# Design review: a minibinder for a DUF86 protein

The target is a DUF86 domain-containing protein from unclassified Pseudanabaena.

Target sequence: MKEINPEVVRRKLDEILDYINDLKSFEMLSLEEFLSERYRQFTIERIMELIVQAAIDINRYLLKKKGVNPSSLSSYKTFVEIGNLGIITESLAEVIKQSIDTRNALAHRYDDISPEEVFEEIADILEKYPIYARQVSTFLESLDENPEESI

Starting binder: SFLKFLGKYLNEEEEEMALAVFDEGLKEGREHGLTPDEFIEFLKEQAEKIPDSNAKEVMKELVELLKQ

This is the structural model for those sequences.
Amino acid sequence: MKEINPEVVRRKLDEILDYINDLKSFEMLSLEEFLSERYRQFTIERIMELIVQAAIDINRYLLKKKGVNPSSLSSYKTFVEIGNLGIITESLAEVIKQSIDTRNALAHRYDDISPEEVFEEIADILEKYPIYARQVSTFLESLDENPEESI
Amino acid sequence: SFLKFLGKYLNEEEEEMALAVFDEGLKEGREHGLTPDEFIEFLKEQAEKIPDSNAKEVMKELVELLKQ
């Protein structure tokens, strides 16, 4: 029988928060400035991918501990399912799962996301992922108050 | 895009090695306040330590591209 270890999740949330703060250092960047240097483009792309991937990893960990086989679910469905379980709100789940399209475009070997599209996604990630981190953190706090739910 | 650049030249195992170096650079930059030039120099130094010759050479090309 497996139980949720909140510290595993908190370490991953800390990574997300660190990357969110890294991404915030670019939020005042103009599109022209973003387009002018390969360093900024590649760094921002990687940070964005790392944020989304870390959230997917948290989703899969939590689902596995809740008895849902995460390997049978797409990354989209992991967001839907943690919404269904009340770990995040269903309204957040519906909008944040669309970040999978961004992550797939960033990672796809043959399709490309334009630098303009990457730039447009910065604000979306900075809006949604702090909310995600707060809701998951609140869920973890509820486990400390109700230890039976961690089983 | 960044991962399209890497994936053009690297298989999955080689890509993991390259990304581990790049991600360590991100963490080092956060911890020590690296300028872009210092970040690029960190990547160059760490790329020399990659045991796989193909991943090493692609990371060296990445370092030069980042200077642009």

All structures and binding effects described here are computed predictions, not measurements.

## Round 1: S1F+P36A

The binder's N-terminal Ser1 hydrogen-bonds through its backbone to target Asp112, and Pro36 in helix 3 rests on target Tyr39. Predicted affinity is lower than for the starting design. Phe1 reaches target Arg38, Phe42 and Glu45, while Ala36 still meets Tyr39. Binder Leu65 loses Arg38 and Phe42, so the new ring may merely displace existing packing.

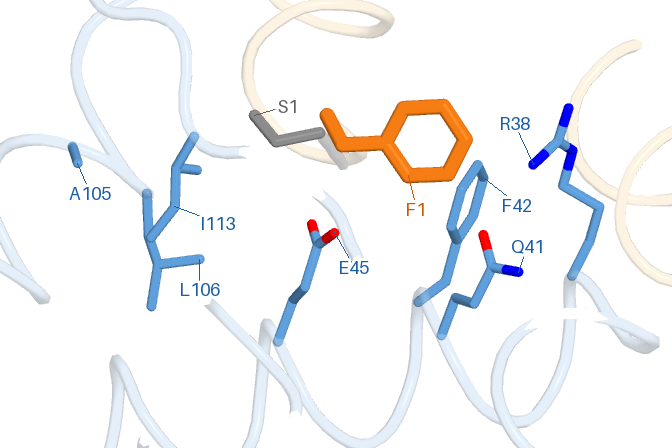
S1F near target Arg38, Phe42 and Glu45, with the old side chain gray, the new one orange and target residues blue. Here and below, any dashes link polar atoms that lie close in one sampled model; the discussion ignores those that don't recur across predictions.

## Round 2: L19N+L26R

In binder helix 2, Leu19 lies against target Arg46 and Leu26 against target Ile47. The pair is expected to reduce affinity sharply. The variant cannot be placed reliably, so its contacts are unknown, but polar replacements probably suit this nonpolar packing poorly.

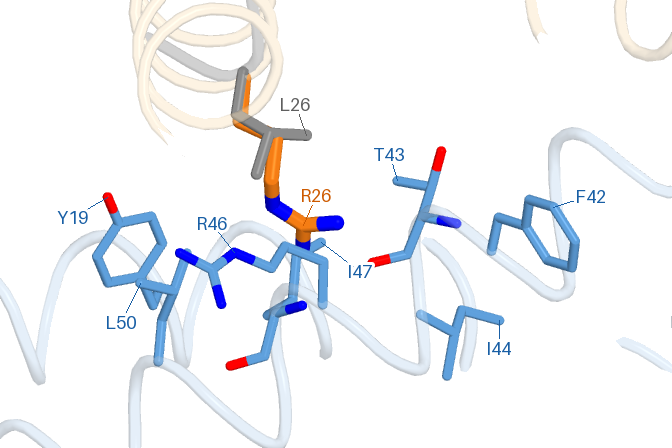
L26R, laid onto the earlier design's pose, near target Arg46 and Ile47.

## Round 3: L3F+L26H

Leu3 in binder helix 1 touches target Glu49, Leu106 and Ala107, while Leu26 covers target Ile47. Predicted affinity falls far below that of the starting design. Phe3 adds target Glu45 and Arg46, and His26 hydrogen-bonds to target Asp22, which loses its packing with binder Arg30. Crowding at position 3 or polarity beside Ile47 may outweigh the additions.

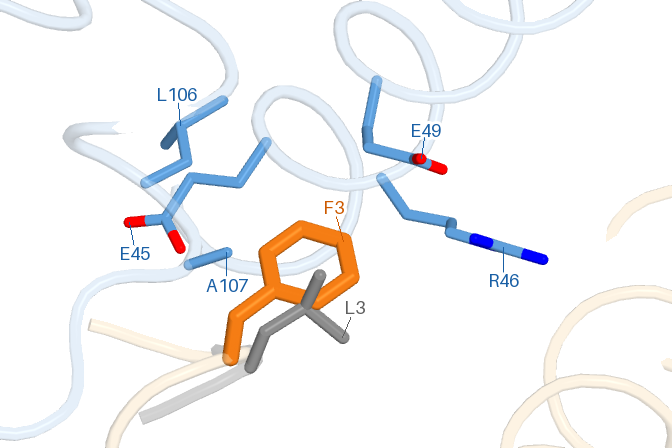
L3F among target Glu45, Arg46, Glu49, Leu106 and Ala107.

## Round 4: F22H+F39Q

Phe22 in binder helix 2 sits on target Thr43 and Arg46, and Phe39 in helix 3 meets target Tyr39. These mutations are expected to hurt. His22 gains a hydrogen bond to Thr43, but Gln39 only grazes target Asp22, and binder Pro36 also leaves Tyr39. The new bond probably cannot repay the lost aromatic packing.

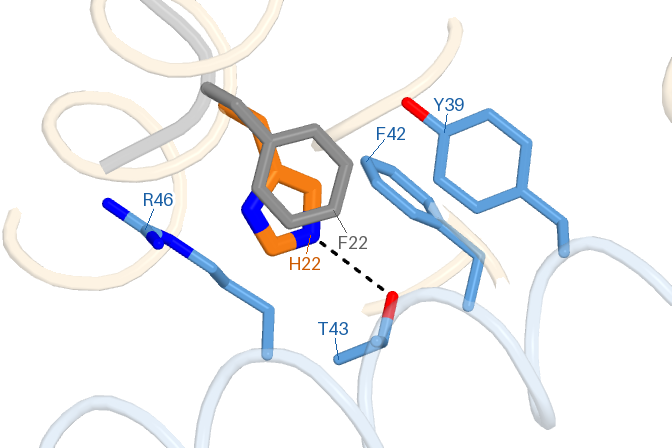
F22H beside target Phe42, Thr43 and Arg46.

## Round 5: E15R+G29R

Both sites lie in binder helix 2, where Glu15 forms a salt bridge with target Arg109 and Gly29 has no lasting target contact. Predicted affinity is higher, making this the best design so far. Arg29 hydrogen-bonds to target Ser25 and Tyr39 and lies against Phe26. Arg15 makes no stable contact, and binder Leu10 loses its backbone bond to Arg109. Arginine's reach from position 29 into an unused patch plausibly explains the gain, though neither mutation is tested alone.

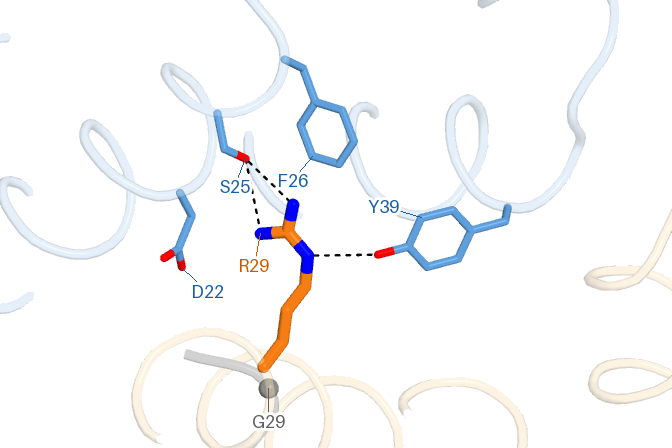
G29R beside target Ser25, Phe26 and Tyr39.

## Round 6: F2M+L3N

In binder helix 1, Phe2 contacts target Phe42 and Arg46, with a backbone bond to Glu45, while Leu3 touches target Glu49, Leu106 and Ala107. The pair is expected to enhance affinity and is carried forward with E15R+G29R. Met2 preserves the old contacts. Asn3 stays against Ala107 and hydrogen-bonds to Glu49 and the Leu106 backbone. Its amide likely satisfies polar groups that leucine cannot, although the flexible methionine may also contribute.

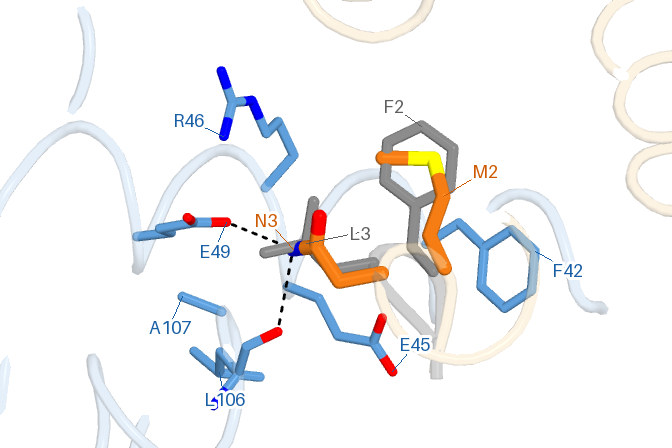
F2M+L3N with target Phe42, Arg46, Glu49 and Leu106.

## Round 7: R15K+R29F

Binder Arg15 just brushes target Ala107, whereas Arg29 engages target Ser25, Phe26 and Tyr39. Against the best design so far, predicted affinity is much lower. Lys15 finds no steady partner, and Phe29 only skims Ser25 and Tyr39. The likely cost is arginine's hydrogen bonding, which a phenyl ring cannot replace.

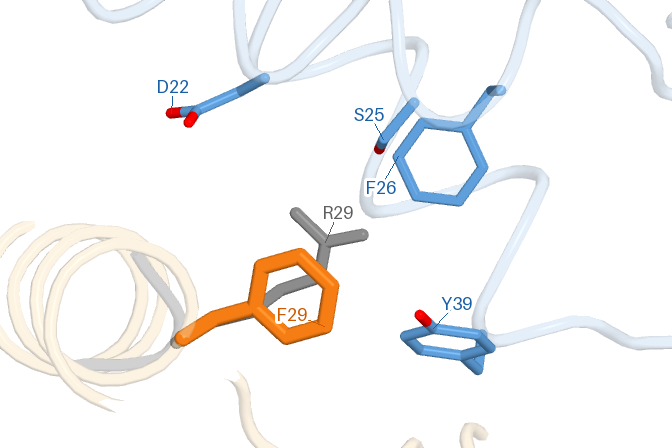
R29F near target Ser25, Phe26 and Tyr39.

## Round 8: K4A+L66M

Lys4 in binder helix 1 forms a salt bridge with target Asp112, and Leu66 in helix 4 touches target Phe42. Predicted affinity is essentially unchanged, and neither mutation is kept. Ala4 meets target Tyr110 and Asp111, the binder's Ser1 backbone bonds to Asp111, and Met66 spans target Tyr39 and Phe42. These contacts may offset the lost salt bridge.

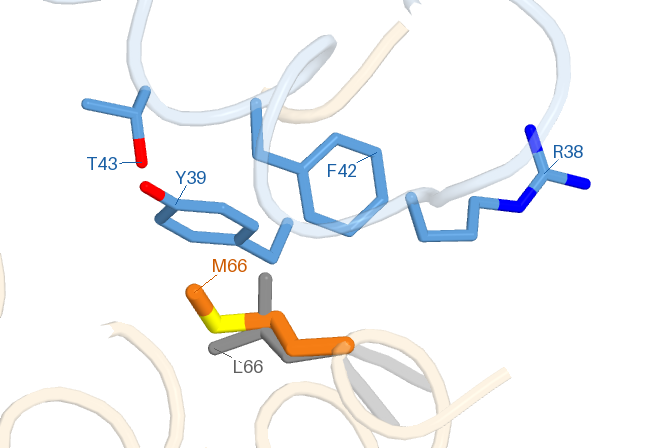
L66M beside target Tyr39 and Phe42.

## Round 9: S1I+M2D

Binder Ser1 now has only glancing contacts, while Met2 lies on target Phe42 and Arg46 and bonds through its backbone to Glu45. The change is expected to hurt badly. Ile1 reaches Phe42, but Asp2 holds no steady contact. A short, charged side chain seems a poor substitute for nonpolar packing, especially near the acidic Glu45.

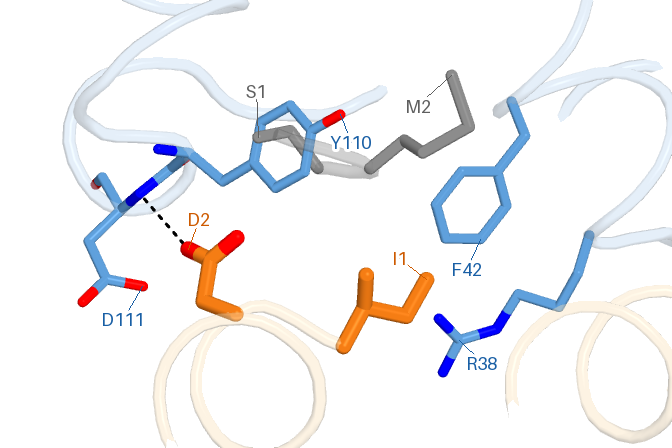
S1I+M2D near target Arg38 and Phe42, with the old binder laid onto the new pose.

## Round 10: F39R+L66W

Binder Phe39 and Leu66 rest on target Tyr39 and Phe42, respectively. Predicted affinity drops steeply. Both replacements retain those partners, and Trp66 adds Tyr39, but binder Arg29 loses target Ser25, Phe26 and Tyr39. Extra positive charge or bulk around the tyrosine may dislodge it.

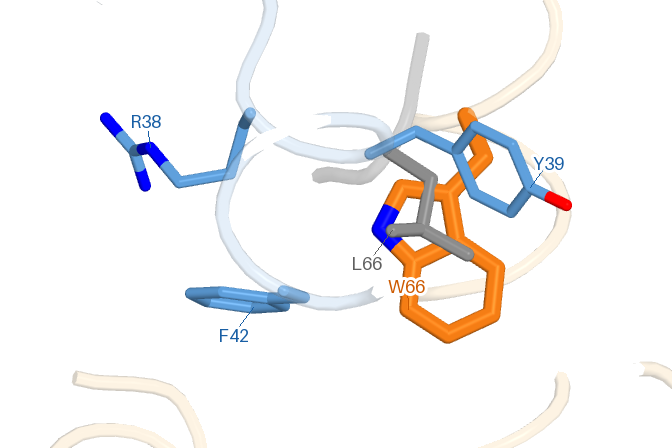
L66W with target Arg38, Tyr39 and Phe42.

## Round 11: M2V+Q68W

Binder Met2 contacts target Phe42, Glu45 and Arg46, and the C-terminal Gln68 shares a backbone hydrogen bond with target Arg38. A large reduction in affinity is expected. Val2 keeps the packing but loses the Glu45 bond, and Trp68 only brushes Arg38 and its neighbours. Losing these backbone bonds may outweigh contacts gained elsewhere, and branched valine is also a weaker helix former.

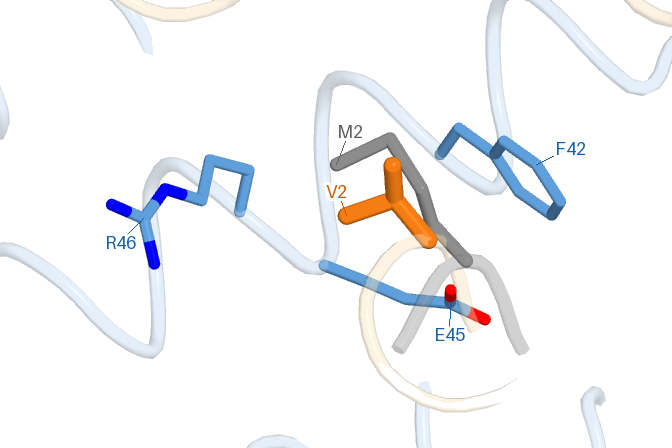
M2V beside target Phe42, Glu45 and Arg46.

## Round 12: N3F+R30N

Binder Asn3 hydrogen-bonds to target Glu49 and Leu106, while Arg30 in helix 2 forms salt bridges with target Asp18 and Asp22. Predicted affinity is far lower. Phe3 lies along target Leu106 to Arg109 without those hydrogen bonds, and Asn30 merely touches Asp22. Binder Arg29 picks up a salt bridge to Asp22, apparently too little to replace the lost polar pairing.

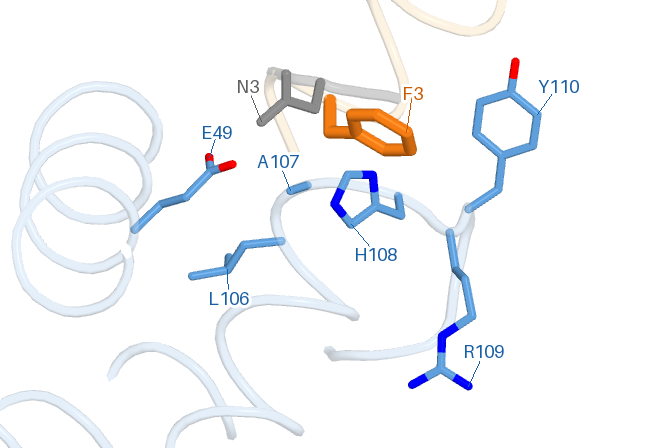
N3F near target Glu49, Leu106, Ala107, His108 and Arg109.

## Round 13: F22M+L65V

Binder Phe22 covers target Thr43 and Arg46, and Leu65 in helix 4 scarcely reaches target Arg38. The mutations are expected to reduce affinity. Val65 settles against target Arg38 and Phe42, but Met22 retains only Thr43. This suggests that a broad ring against Arg46 is worth more than the added packing.

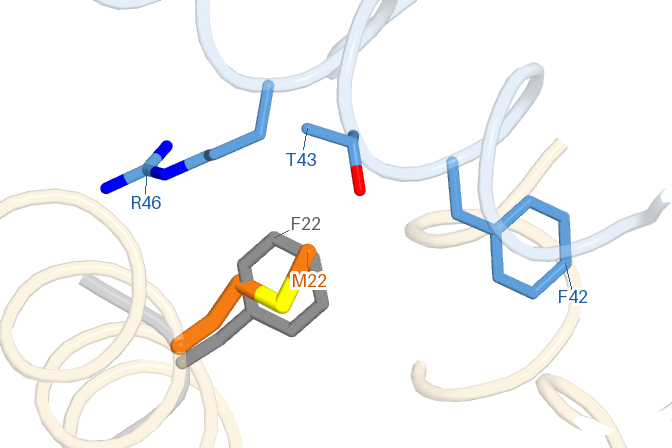
F22M with target Phe42, Thr43 and Arg46.

## Round 14: L10I+F39L

Leu10, in a binder loop, grazes target Arg109, and Phe39 meets target Tyr39. Predicted affinity declines greatly. Ile10 has no stable contact, while Leu39 still touches Tyr39. Elsewhere, binder Lys4 loses its salt bridge to target Asp112, and binder Leu26 leaves target Ile47. The local contacts do not explain so large an effect, though the binder may have shifted.

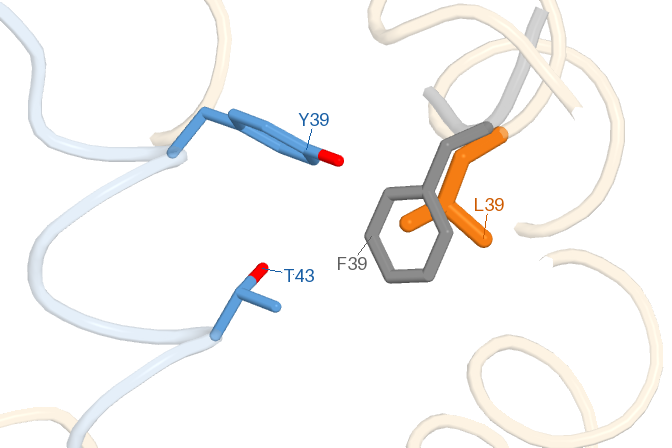
F39L beside target Tyr39 and Thr43.

## Round 15: F22W+R29Q

Binder Phe22 lies over target Thr43 and Arg46, while Arg29 spans target Ser25, Phe26 and Tyr39. This combination is expected to hurt. Trp22 adds target Phe42, but Gln29 keeps only the Tyr39 bond, and binder Leu26 loses Arg46. Glutamine may be too short for its patch, and tryptophan may disturb neighbouring packing.

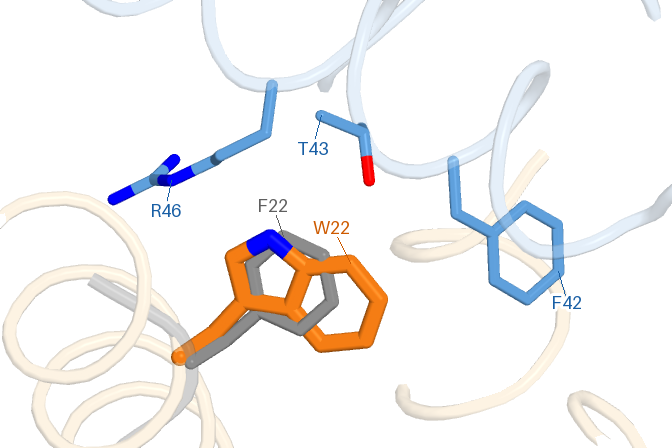
F22W near target Phe42, Thr43 and Arg46.

## Round 16: N3K+P36Y

Binder Asn3 bonds to target Glu49 and the Leu106 backbone, and Pro36 touches target Tyr39. The variant has much lower predicted affinity. Lys3 forms a salt bridge with Glu49 and bonds to the target's Ala107 backbone, but brings its positive charge close to target Arg46. Repulsion may be responsible, although Tyr36, still on Tyr39, could also perturb helix 3.

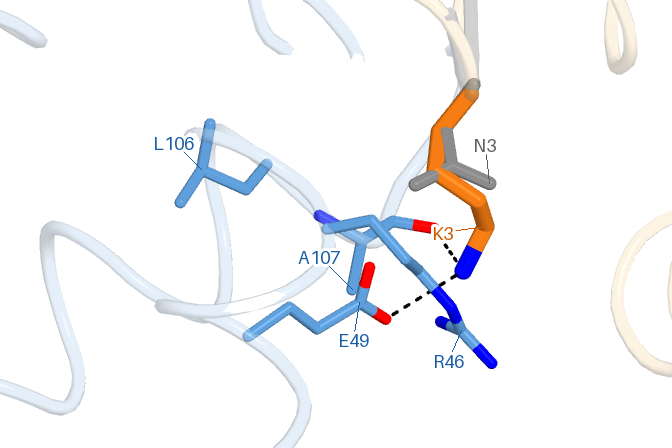
N3K among target Arg46, Glu49, Leu106 and Ala107.

## Round 17: R29Q+L66A

Binder Arg29 contacts target Ser25, Phe26 and Tyr39, and Leu66 leans on target Phe42. Predicted affinity is lower. Ala66 keeps Phe42 and gains packing and a backbone bond with Tyr39, while Gln29 again bonds only to Tyr39. Binder Asp23 also loses target Leu50. The parallel with round 15 points to position 29 without isolating it.

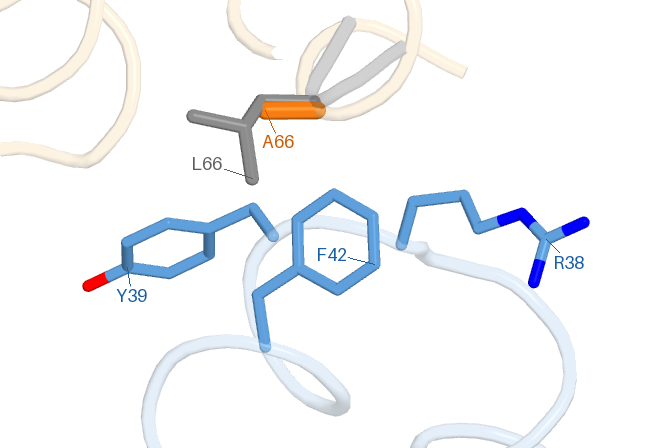
L66A beside target Arg38, Tyr39 and Phe42.

## The resulting design and the target's preferences

The best design overall comes from round 6 and carries F2M+L3N+E15R+G29R. Its predicted affinity is far higher than that of the starting design, and its interface is modelled with confidence.

Final binder: SMNKFLGKYLNEEEREMALAVFDEGLKERREHGLTPDEFIEFLKEQAEKIPDSNAKEVMKELVELLKQ

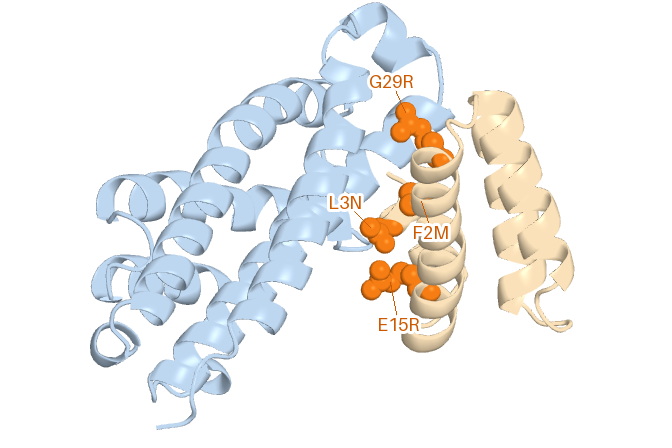
The final complex, with the target pale blue, the binder pale orange and side chains that differ from the start as orange spheres.

Since all mutations come in pairs, preferences at single positions remain inferences. The predictions favor nonpolar packing in the middle of the interface: binder Met2, Leu62 and Leu66 on target Phe42, and binder Leu19, Phe22 and Leu26 across target Thr43, Arg46 and Ile47. Against target Tyr39, they favor keeping binder Pro36 and Phe39.

Around this packing, they favor closely matched polar groups. Binder position 3 suits a small neutral amide for target Glu49 and the Leu106 backbone. Position 29 suits a long hydrogen-bond donor, arginine, for target Ser25 and Tyr39. Binder Arg30 complements target Asp18 and Asp22, while binder Asp23, never varied, pairs with target Arg46.

Binder positions 4 and 66 tolerate alanine and methionine together. The predictions disfavor variants with aspartate or valine at 2, phenylalanine or lysine at 3, polar residues at 19 or 26, or any tested replacement of Phe22, Arg29, Arg30 or Phe39. Added contacts are not generally expected to help when they displace this network.